Interviewer: A tryptophan just ahead of the active-site cysteines marks this site on thioredoxin from Alphaproteobacteria. The target sequence is: MTTATSHTLVCTECGQLNRVPAGKALSQGKCGTCGVTLATKKPRDIDGAMLSKLMAKDTGMYVLDLWAPWCGPCRMMAPSYAQTAEALGDQVRFFKLNTDENQQAAGRFNIRGIPTLIAFKDGKQAGIQSGAMQKPQLMAWTGQTLGIPQG

The starting nanobody is: EVQLVESGGGLVQPGGSLTLSCAASGSSFTNYTMAWYRQAPGKKRELVAGIDPGGITAYMDSVKGRFTISRDNAKNSVYLQMNSLRAEDTAVYYCAAVLKLPGNYTRNDKYWGQGTLVTVSS

Co-folded model of the target and the binder:
């Protein structure tokens, strides 16, 4: 139908909706309202309010890490998650939600354990994976779940 | 199916020390991450310290260097040593347990104790 597809991306700094051409590297996009880069290729902490807005309005690709400070496997995975965000950050945004501080928002997913990764694409949940992964597994899972060629 | 009973709370002067204990009953204590939370009047319950089955600890910033969490798997117990106590440490302290699952993750739901009151006052 269309030869070009755009996505609505929520600016996680100010909450404004931004339309971005599909295929444009996310690190090159800036929020039209506040001027910040829409994606920094690093995991970004978000709260339950921002997650609700993302789930309601955002049509891009993003991954959410549900974690907690007391969770050993969560802390062991964090460096690999950051490395994955650096590698894929022009196509996928990577977020973290502290479940101890956002219990109501985390509860909507009815997860059995943490860390749990949830991938989103086109305004819908695209996949869910429980358990800590290292960079090769994170890259593979993210790519397969969101349909991203791995190089 | 784990039951948790806290003890060791009481009245203490600023600068003093207390040791909180949490005894677990039920099975498989060694499979639980154990944590202490506290709730001051009018405030949300907050994480104070946690210790996983392998002994890895986490602390909230305001208690680092003053509080120490430890566990004794033979006694099915977790402890919170509280030193250099301040008025803002006054709260009901709760023991919590979170089951660690096989593999690389842990459950997100918690079993709770009934709480023990710590009052730091002159």
């Amino acid at each position: 139908m269309t030869t070009a597809t755009s996505h609505t991306l929520v600016c996680t700094e100010c909450g404004q909706l931004n339309r971005v051409p599909a295929g444009k590297a996310l690190s090159q996009g800036k929020c039209g309202t506040c001027g910040v880069t829409l994606a920094t290729k690093k995991p970004r902490d978000i709260d339950g309010a921002m997650l609700s807005k993302l789930m309601a309005k955002d049509t891009g690709m993003y991954v959410l890490d549900l974690w907690a400070p007391w969770c050993g496997p969560c802390r062991m995975m964090a460096p690999s998650y950051a490395q994955t965000a650096e590698a894929l950050g022009d196509q996928v945004r990577f977020f973290k939600l502290n479940t101890d501080e956002n219990q109501q928002a985390a509860g909507r997913f009815n997860i059995r354990g943490i860390p749990t990764l949830i991938a989103f694409k086109d305004g819908k949940q695209a996949g869910i994976q429980s358990g800590a992964m290292q960079k090769p597994q994170l890259m593979a899972w993210t790519g397969q779940t969101l349909g991203i060629p791995q190089g | 199916e784990v039951q948790l009973v806290e003890s060791g709370g009481g009245l203490v002067q600023p600068g003093g020390s207390l040791t909180l204990s949490c005894a677990a009953s039920g099975s498989s204590f060694t499979n639980y991450t154990m944590a202490w939370y506290r709730q001051a009047p009018g405030k949300k319950r907050e994480l104070v310290a946690g210790i996983d089955p392998g002994g890895i600890t986490a602390y909230m910033d305001s208690v680092k260097g003053r509080f120490t969490i430890s566990r004794d798997n033979a006694k099915n117990s977790v402890y919170l040593q509280m030193n250099s106590l301040r008025a803002e440490d006054t709260a009901v302290y709760y023991c919590a347990a979170v089951l660690k699952l096989p593999g690389n993750y842990t459950r997100n739901d918690k079993y709770w104790g009934q709480g023990t009151l710590v009052t730091v006052s002159s």

How does it meet that tryptophan?

Designer: Target Trp70 lies among binder Thr33, Tyr37, Leu47, Val98, Thr106 and Lys110, while the binder's CDR3 loop runs along target Gly113, Ile114 and Ser130 through Ala132. All structures and binding effects here are computed, not measured.

Interviewer: What does T33W do in CDR1?

Designer: Predicted affinity decreases. Binder Thr33 rests against target Trp70, and with tryptophan there the nanobody cannot be placed reliably. The large ring may not fit.

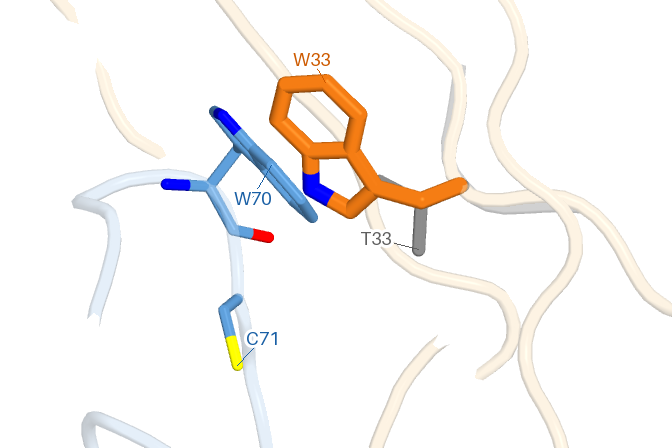
T33W laid onto the earlier pose near target Trp70 and Cys71, with the old side chain gray, the new one orange and target residues blue. Each close-up shows one of several predicted models, with close polar atoms joined by dashes; the discussion ignores those that don't recur across predictions.

Interviewer: And Y105F, in CDR3?

Designer: Predicted binding is weaker. Binder Tyr105 lies against target Gly113, Ser130 and Gly131. Phenylalanine lacks only the hydroxyl, but this candidate's pose is too uncertain to explain the loss.

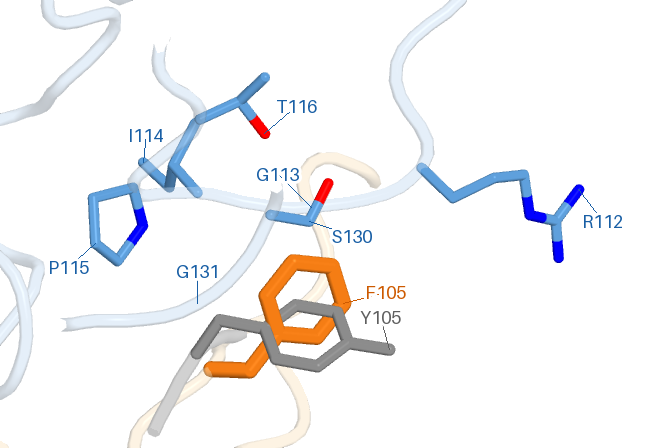
Y105F beside target Gly113, Ser130 and Gly131.

Interviewer: What about N108L, further along that loop?

Designer: Predicted affinity increases greatly. Binder Asn108 touches target Ile114, whereas leucine reaches both Ile111 and Ile114, and its backbone hydrogen-bonds to that of target Arg112. A nonpolar side chain probably suits those isoleucines better. Binder Lys100 also gains contact with target Pro73, and binder Tyr105 with target Ile114. This becomes the parent sequence, against which new swaps are judged.

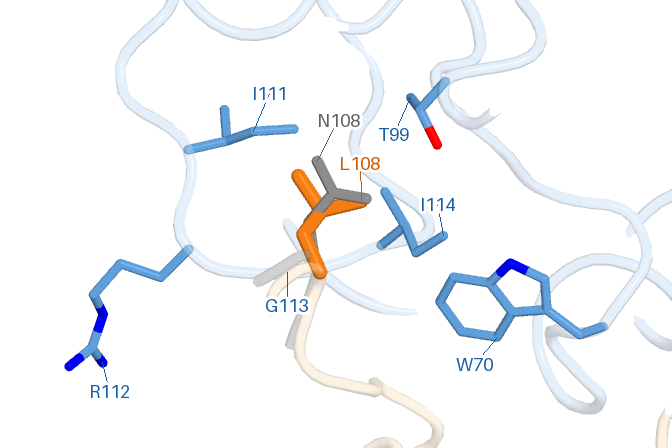
N108L beside target Ile111, Arg112 and Ile114.

Interviewer: How does Y105M compare?

Designer: Predicted binding is about the same. In the parent sequence, binder Tyr105 hydrogen-bonds to the target's Gly113 backbone and touches Gly113, Ile114, Ser130 and Gly131. Methionine keeps only Gly131, and binder Lys100 leaves target Pro73. The contacts don't explain why this costs so little. Tyrosine stays.

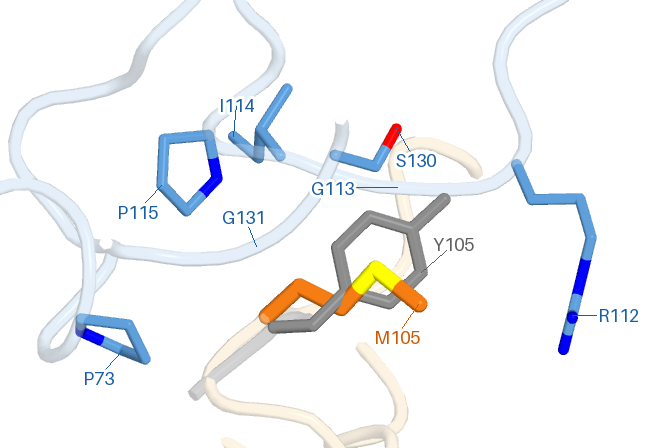
Y105M near target Gly113, Ile114, Ser130 and Gly131.

Interviewer: What happens with K110Y, late in CDR3?

Designer: It is predicted to destabilize the complex severely. Binder Lys110 lies along target Trp70 and forms a salt bridge with target Asp100. Tyrosine yields no dependable pose, and losing the positive charge is a plausible cause.

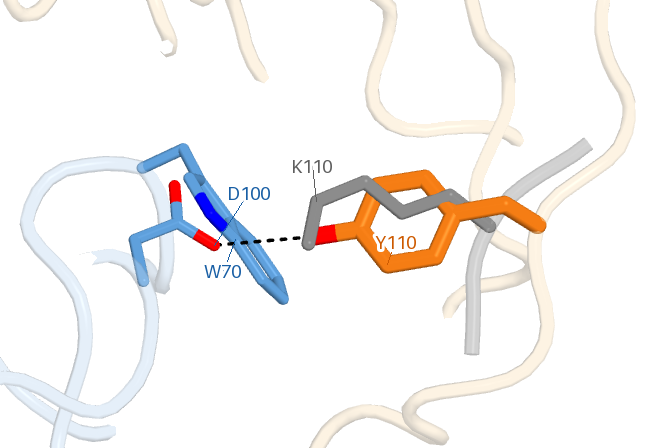
K110Y beside target Trp70 and Asp100.

Interviewer: And L108S?

Designer: Predicted affinity decreases. Serine keeps the backbone bond to target Arg112 and hydrogen-bonds to the Ile111 backbone, but gives up leucine's nonpolar contacts with Ile111 and Ile114. Binder Tyr105 also loses its bond to target Gly113 and contact with Ile114 and Ser130. The added hydrogen bond apparently cannot replace hydrophobic packing.

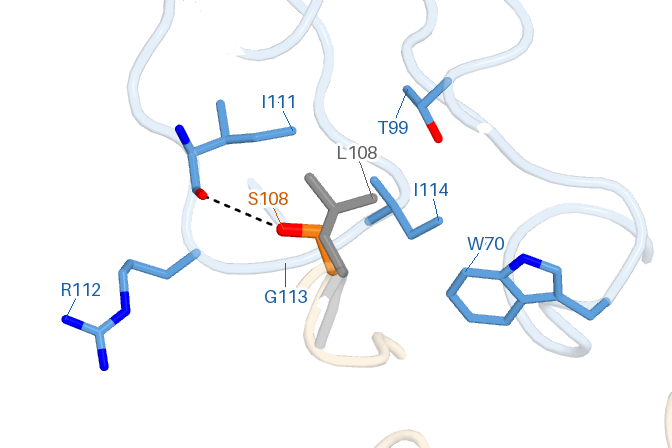
L108S near target Ile111, Arg112 and Ile114.

Interviewer: What does T106I do, in the middle of CDR3?

Designer: Predicted binding is much weaker. Binder Thr106 touches target Trp70, Cys71 and Ile114, pairing backbones with Ile114. Isoleucine keeps that pairing but trades packing against Ile114 for Pro73. Binder Lys100 and Asn104 lose their packing against target Pro73 and Ala132 respectively, while binder Leu108 gains some against target Arg112. The loop may be shifting, though that hardly explains so large a loss.

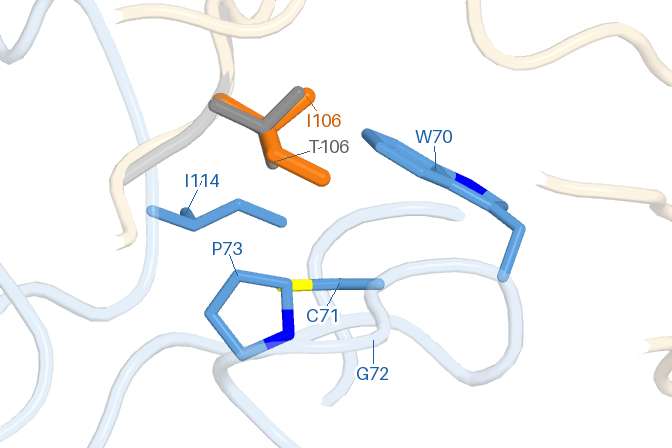
T106I beside target Trp70, Cys71, Pro73 and Ile114.

Interviewer: How about N104G, in the same loop?

Designer: Predicted affinity is essentially unchanged. Glycine loses asparagine's packing against target Ala132 but keeps their backbone hydrogen bond, which needs no side chain and may be what matters. Binder Tyr105 and Thr106 also lose packing against target Ile114, and Thr106 against target Cys71. The parent sequence keeps asparagine.

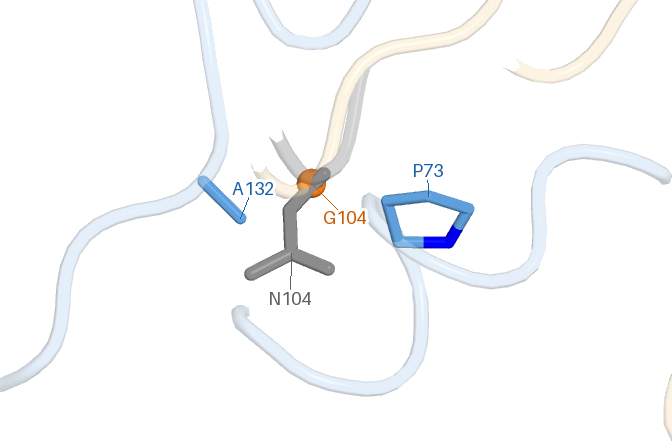
N104G near target Pro73 and Ala132.

Interviewer: What comes of Y105V/L108D?

Designer: The pair is predicted to destabilize the complex greatly. No trustworthy pose emerges. Valine removes the ring lying along target Gly113 and Ser130, and aspartate puts a charge where leucine meets the target's isoleucines. Either could contribute, and this candidate cannot separate them.

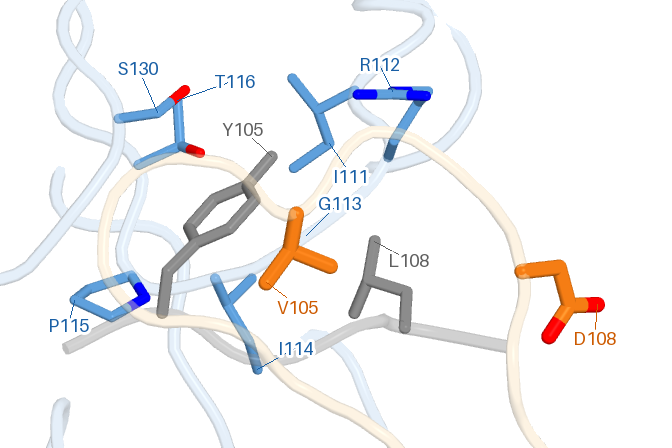
Y105V/L108D laid onto the earlier pose, near target Ile111, Gly113, Ile114 and Ser130.

Interviewer: And Y105F, now with binder Leu108 present?

Designer: Predicted binding holds about level. Phenylalanine loses the hydrogen bond to target Gly113 but keeps the ring's contacts, while binder Thr106 loses packing against target Ile114. The same swap hurts the starting design, so perhaps Leu108 makes the loop more tolerant. It isn't carried forward.

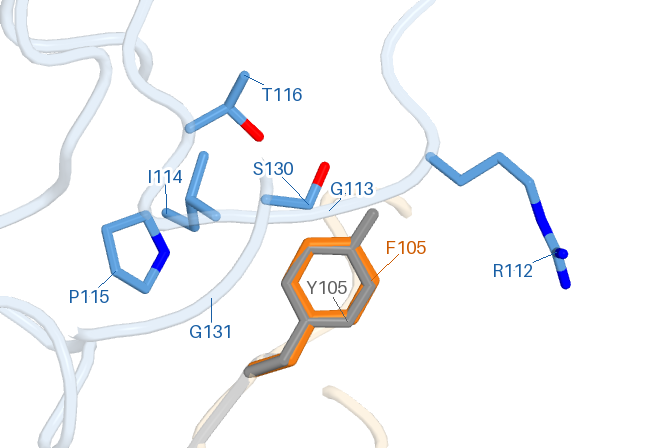
Y105F beside target Gly113, Ile114, Ser130 and Gly131.

Interviewer: What does A58V do in CDR2?

Designer: Predicted affinity increases. Binder Ala58 only grazes target Pro69 and Arg75, whereas valine settles against Pro69. Its extra methyl groups probably fill a small gap. Val58 joins the parent sequence.

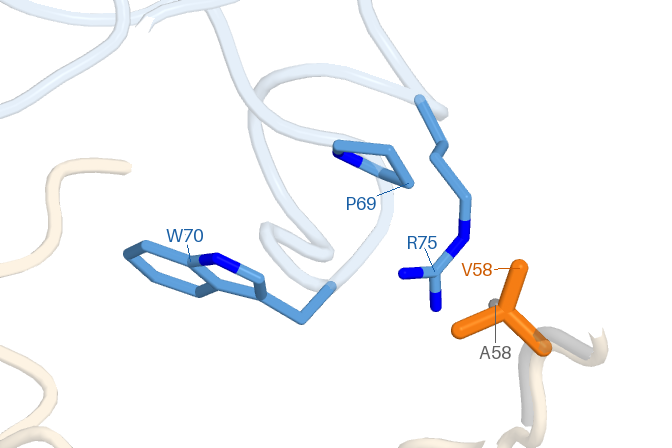
A58V near target Pro69, Trp70 and Arg75.

Interviewer: How does I56V/K110R fare?

Designer: Predicted binding is far weaker. Binder position 56, in CDR2, just brushes target Arg75 with either residue. Arginine at 110 keeps the salt bridge to target Asp100 but loses contact with Trp70, and binder Tyr105 loses its bond to target Gly113 and contact with Ser130. That points toward K110R, although the swaps come together.

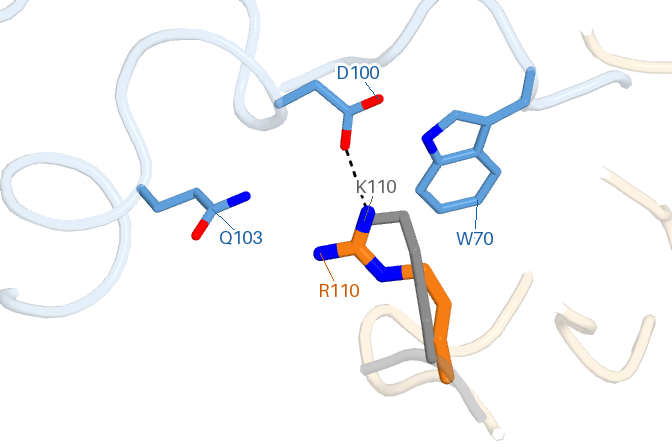
K110R beside target Trp70, Asp100 and Gln103.

Interviewer: And Y105R/T106Y?

Designer: Together they are predicted to stabilize the complex. Binder Arg105 hydrogen-bonds to target Ser130 and stays against Ser130 and Gly131, leaving Gly113 and Ile114. Binder Tyr106 keeps target Trp70 and the Ile114 backbone bond, exchanging packing against Cys71 and Ile114 for Pro73. Binder Asn104 gains target Pro73 but loses its Ala132 backbone bond, while binder Val58 and Lys100 leave target Pro69 and Pro73 respectively. Aromatic rings often sit well against proline and tryptophan, but neither swap can be credited alone. Both are kept.

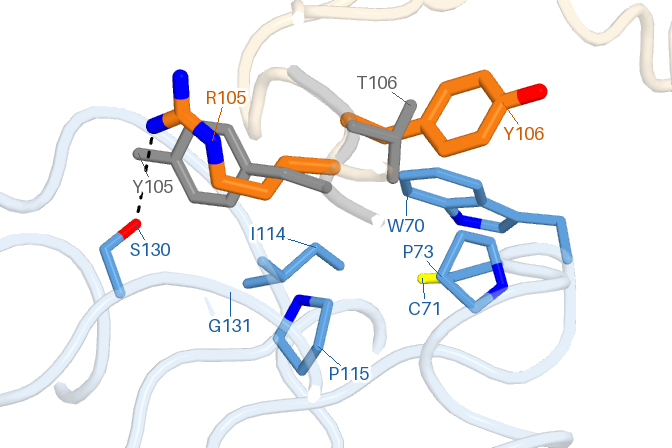
Y105R/T106Y near target Trp70, Pro73, Ile114 and Ser130.

Interviewer: What does K110Y do in this parent sequence?

Designer: Predicted affinity decreases sharply. Tyrosine touches target Trp70 and hydrogen-bonds to both Trp70 and Asp100, but lysine's salt bridge is gone. Neutral hydrogen bonds seem a poor substitute for that charge pair.

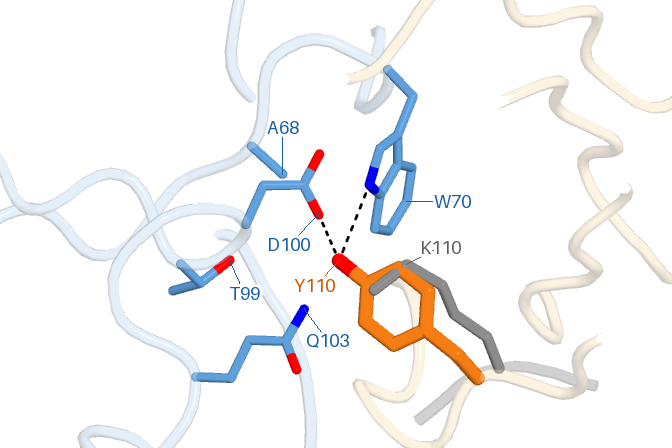
K110Y near target Trp70, Thr99 and Asp100.

Interviewer: What about V98A, at the base of CDR3?

Designer: Predicted binding is stronger. Both residues touch target Trp70, and binder Leu108 regains its backbone bond to target Arg112, which has lapsed in the parent sequence. The smaller side chain may let the loop settle around the tryptophan. Ala98 is carried forward.

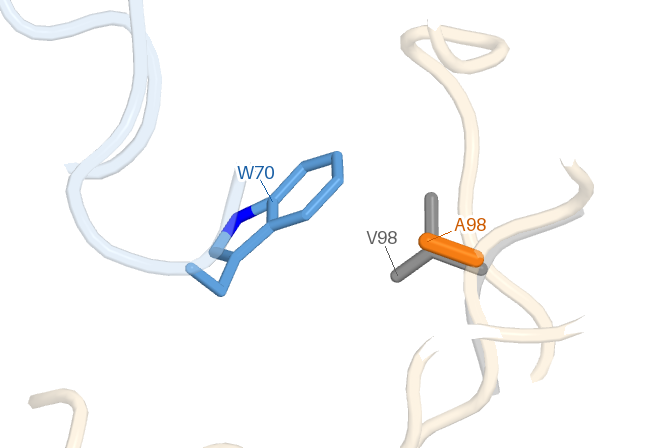
V98A beside target Trp70.

Interviewer: And I56V by itself?

Designer: Predicted affinity hardly moves. Valine, like isoleucine, only skims target Arg75, so isoleucine stays. This adds to the suspicion that K110R causes the loss in I56V/K110R, though the parent sequences differ.

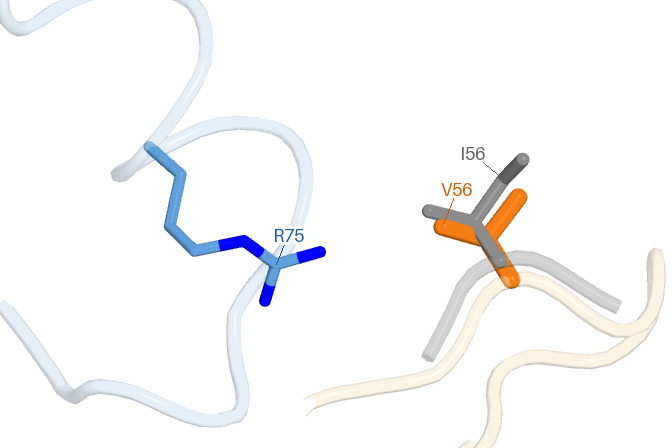
I56V near target Arg75.

Interviewer: How does V58I compare?

Designer: Predicted binding is much the same. Binder Val58 now rests against target Arg75, and isoleucine adds contact with Trp70 without evident benefit. Valine remains.

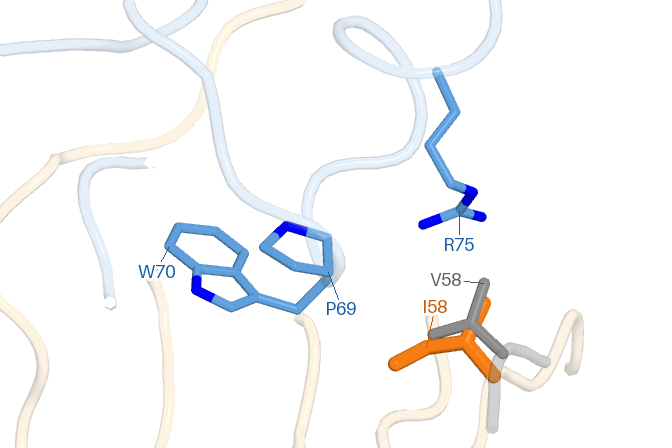
V58I beside target Pro69, Trp70 and Arg75.

Interviewer: What happens with N104W/K110A?

Designer: It is predicted to destabilize the complex severely. Binder Asn104 here touches target Pro73 and again bonds to the Ala132 backbone, and tryptophan keeps only the bond. Alanine at 110 loses both target Trp70 and Asp100, and binder Arg105 loses its hydrogen bond to target Ser130. Blaming the missing lysine fits the other candidates, but Trp104 may contribute.

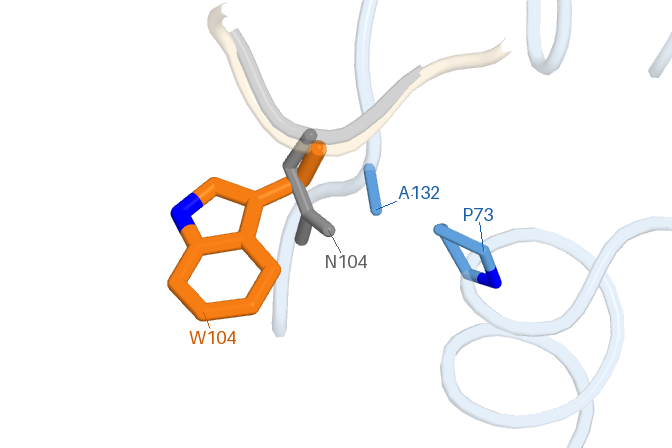
N104W near target Pro73 and Ala132.

Interviewer: Which candidate ranks highest overall?

Designer: The one carrying A58V/V98A/Y105R/T106Y/N108L, with a confidently modelled interface and predicted binding far stronger than the start. Its sequence is: EVQLVESGGGLVQPGGSLTLSCAASGSSFTNYTMAWYRQAPGKKRELVAGIDPGGITVYMDSVKGRFTISRDNAKNSVYLQMNSLRAEDTAVYYCAAALKLPGNRYRLDKYWGQGTLVTVSS

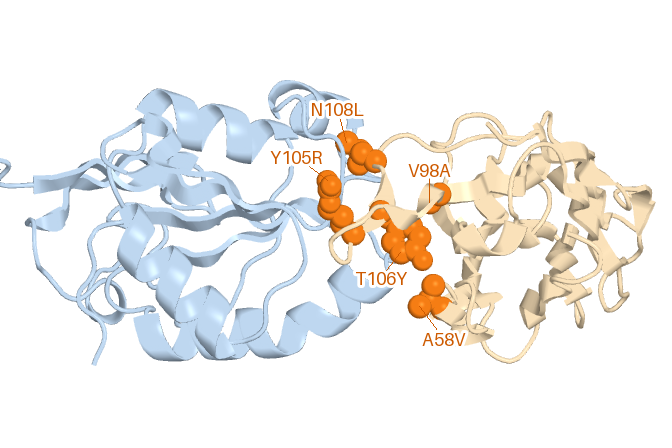
The whole final complex, with the target pale blue, the binder pale orange and side chains that differ from the start as orange spheres.

Interviewer: So what does this target want from a binder?

Designer: The predictions favor enclosing target Trp70 with binder Thr33, Tyr37, Leu47, Ala98, Tyr106 and Lys110, keeping positions 33 and 98 small. They favor lysine at 110, which both touches that ring and pairs its charge with target Asp100, also a hydrogen-bond partner of binder Tyr37. The largest single-swap gain comes from leucine at 108, against target Ile111 and Ile114.

Backbone hydrogen bonds hold CDR3 to target Arg112, Ile114 and Ala132. Binder position 58 suits valine or isoleucine, and Arg105 with Tyr106 is favored as a pair, although 105 tolerates methionine or phenylalanine once Leu108 is present. The predictions argue against tryptophan at 33, isoleucine at 106, small polar residues at 108 and replacing Lys110.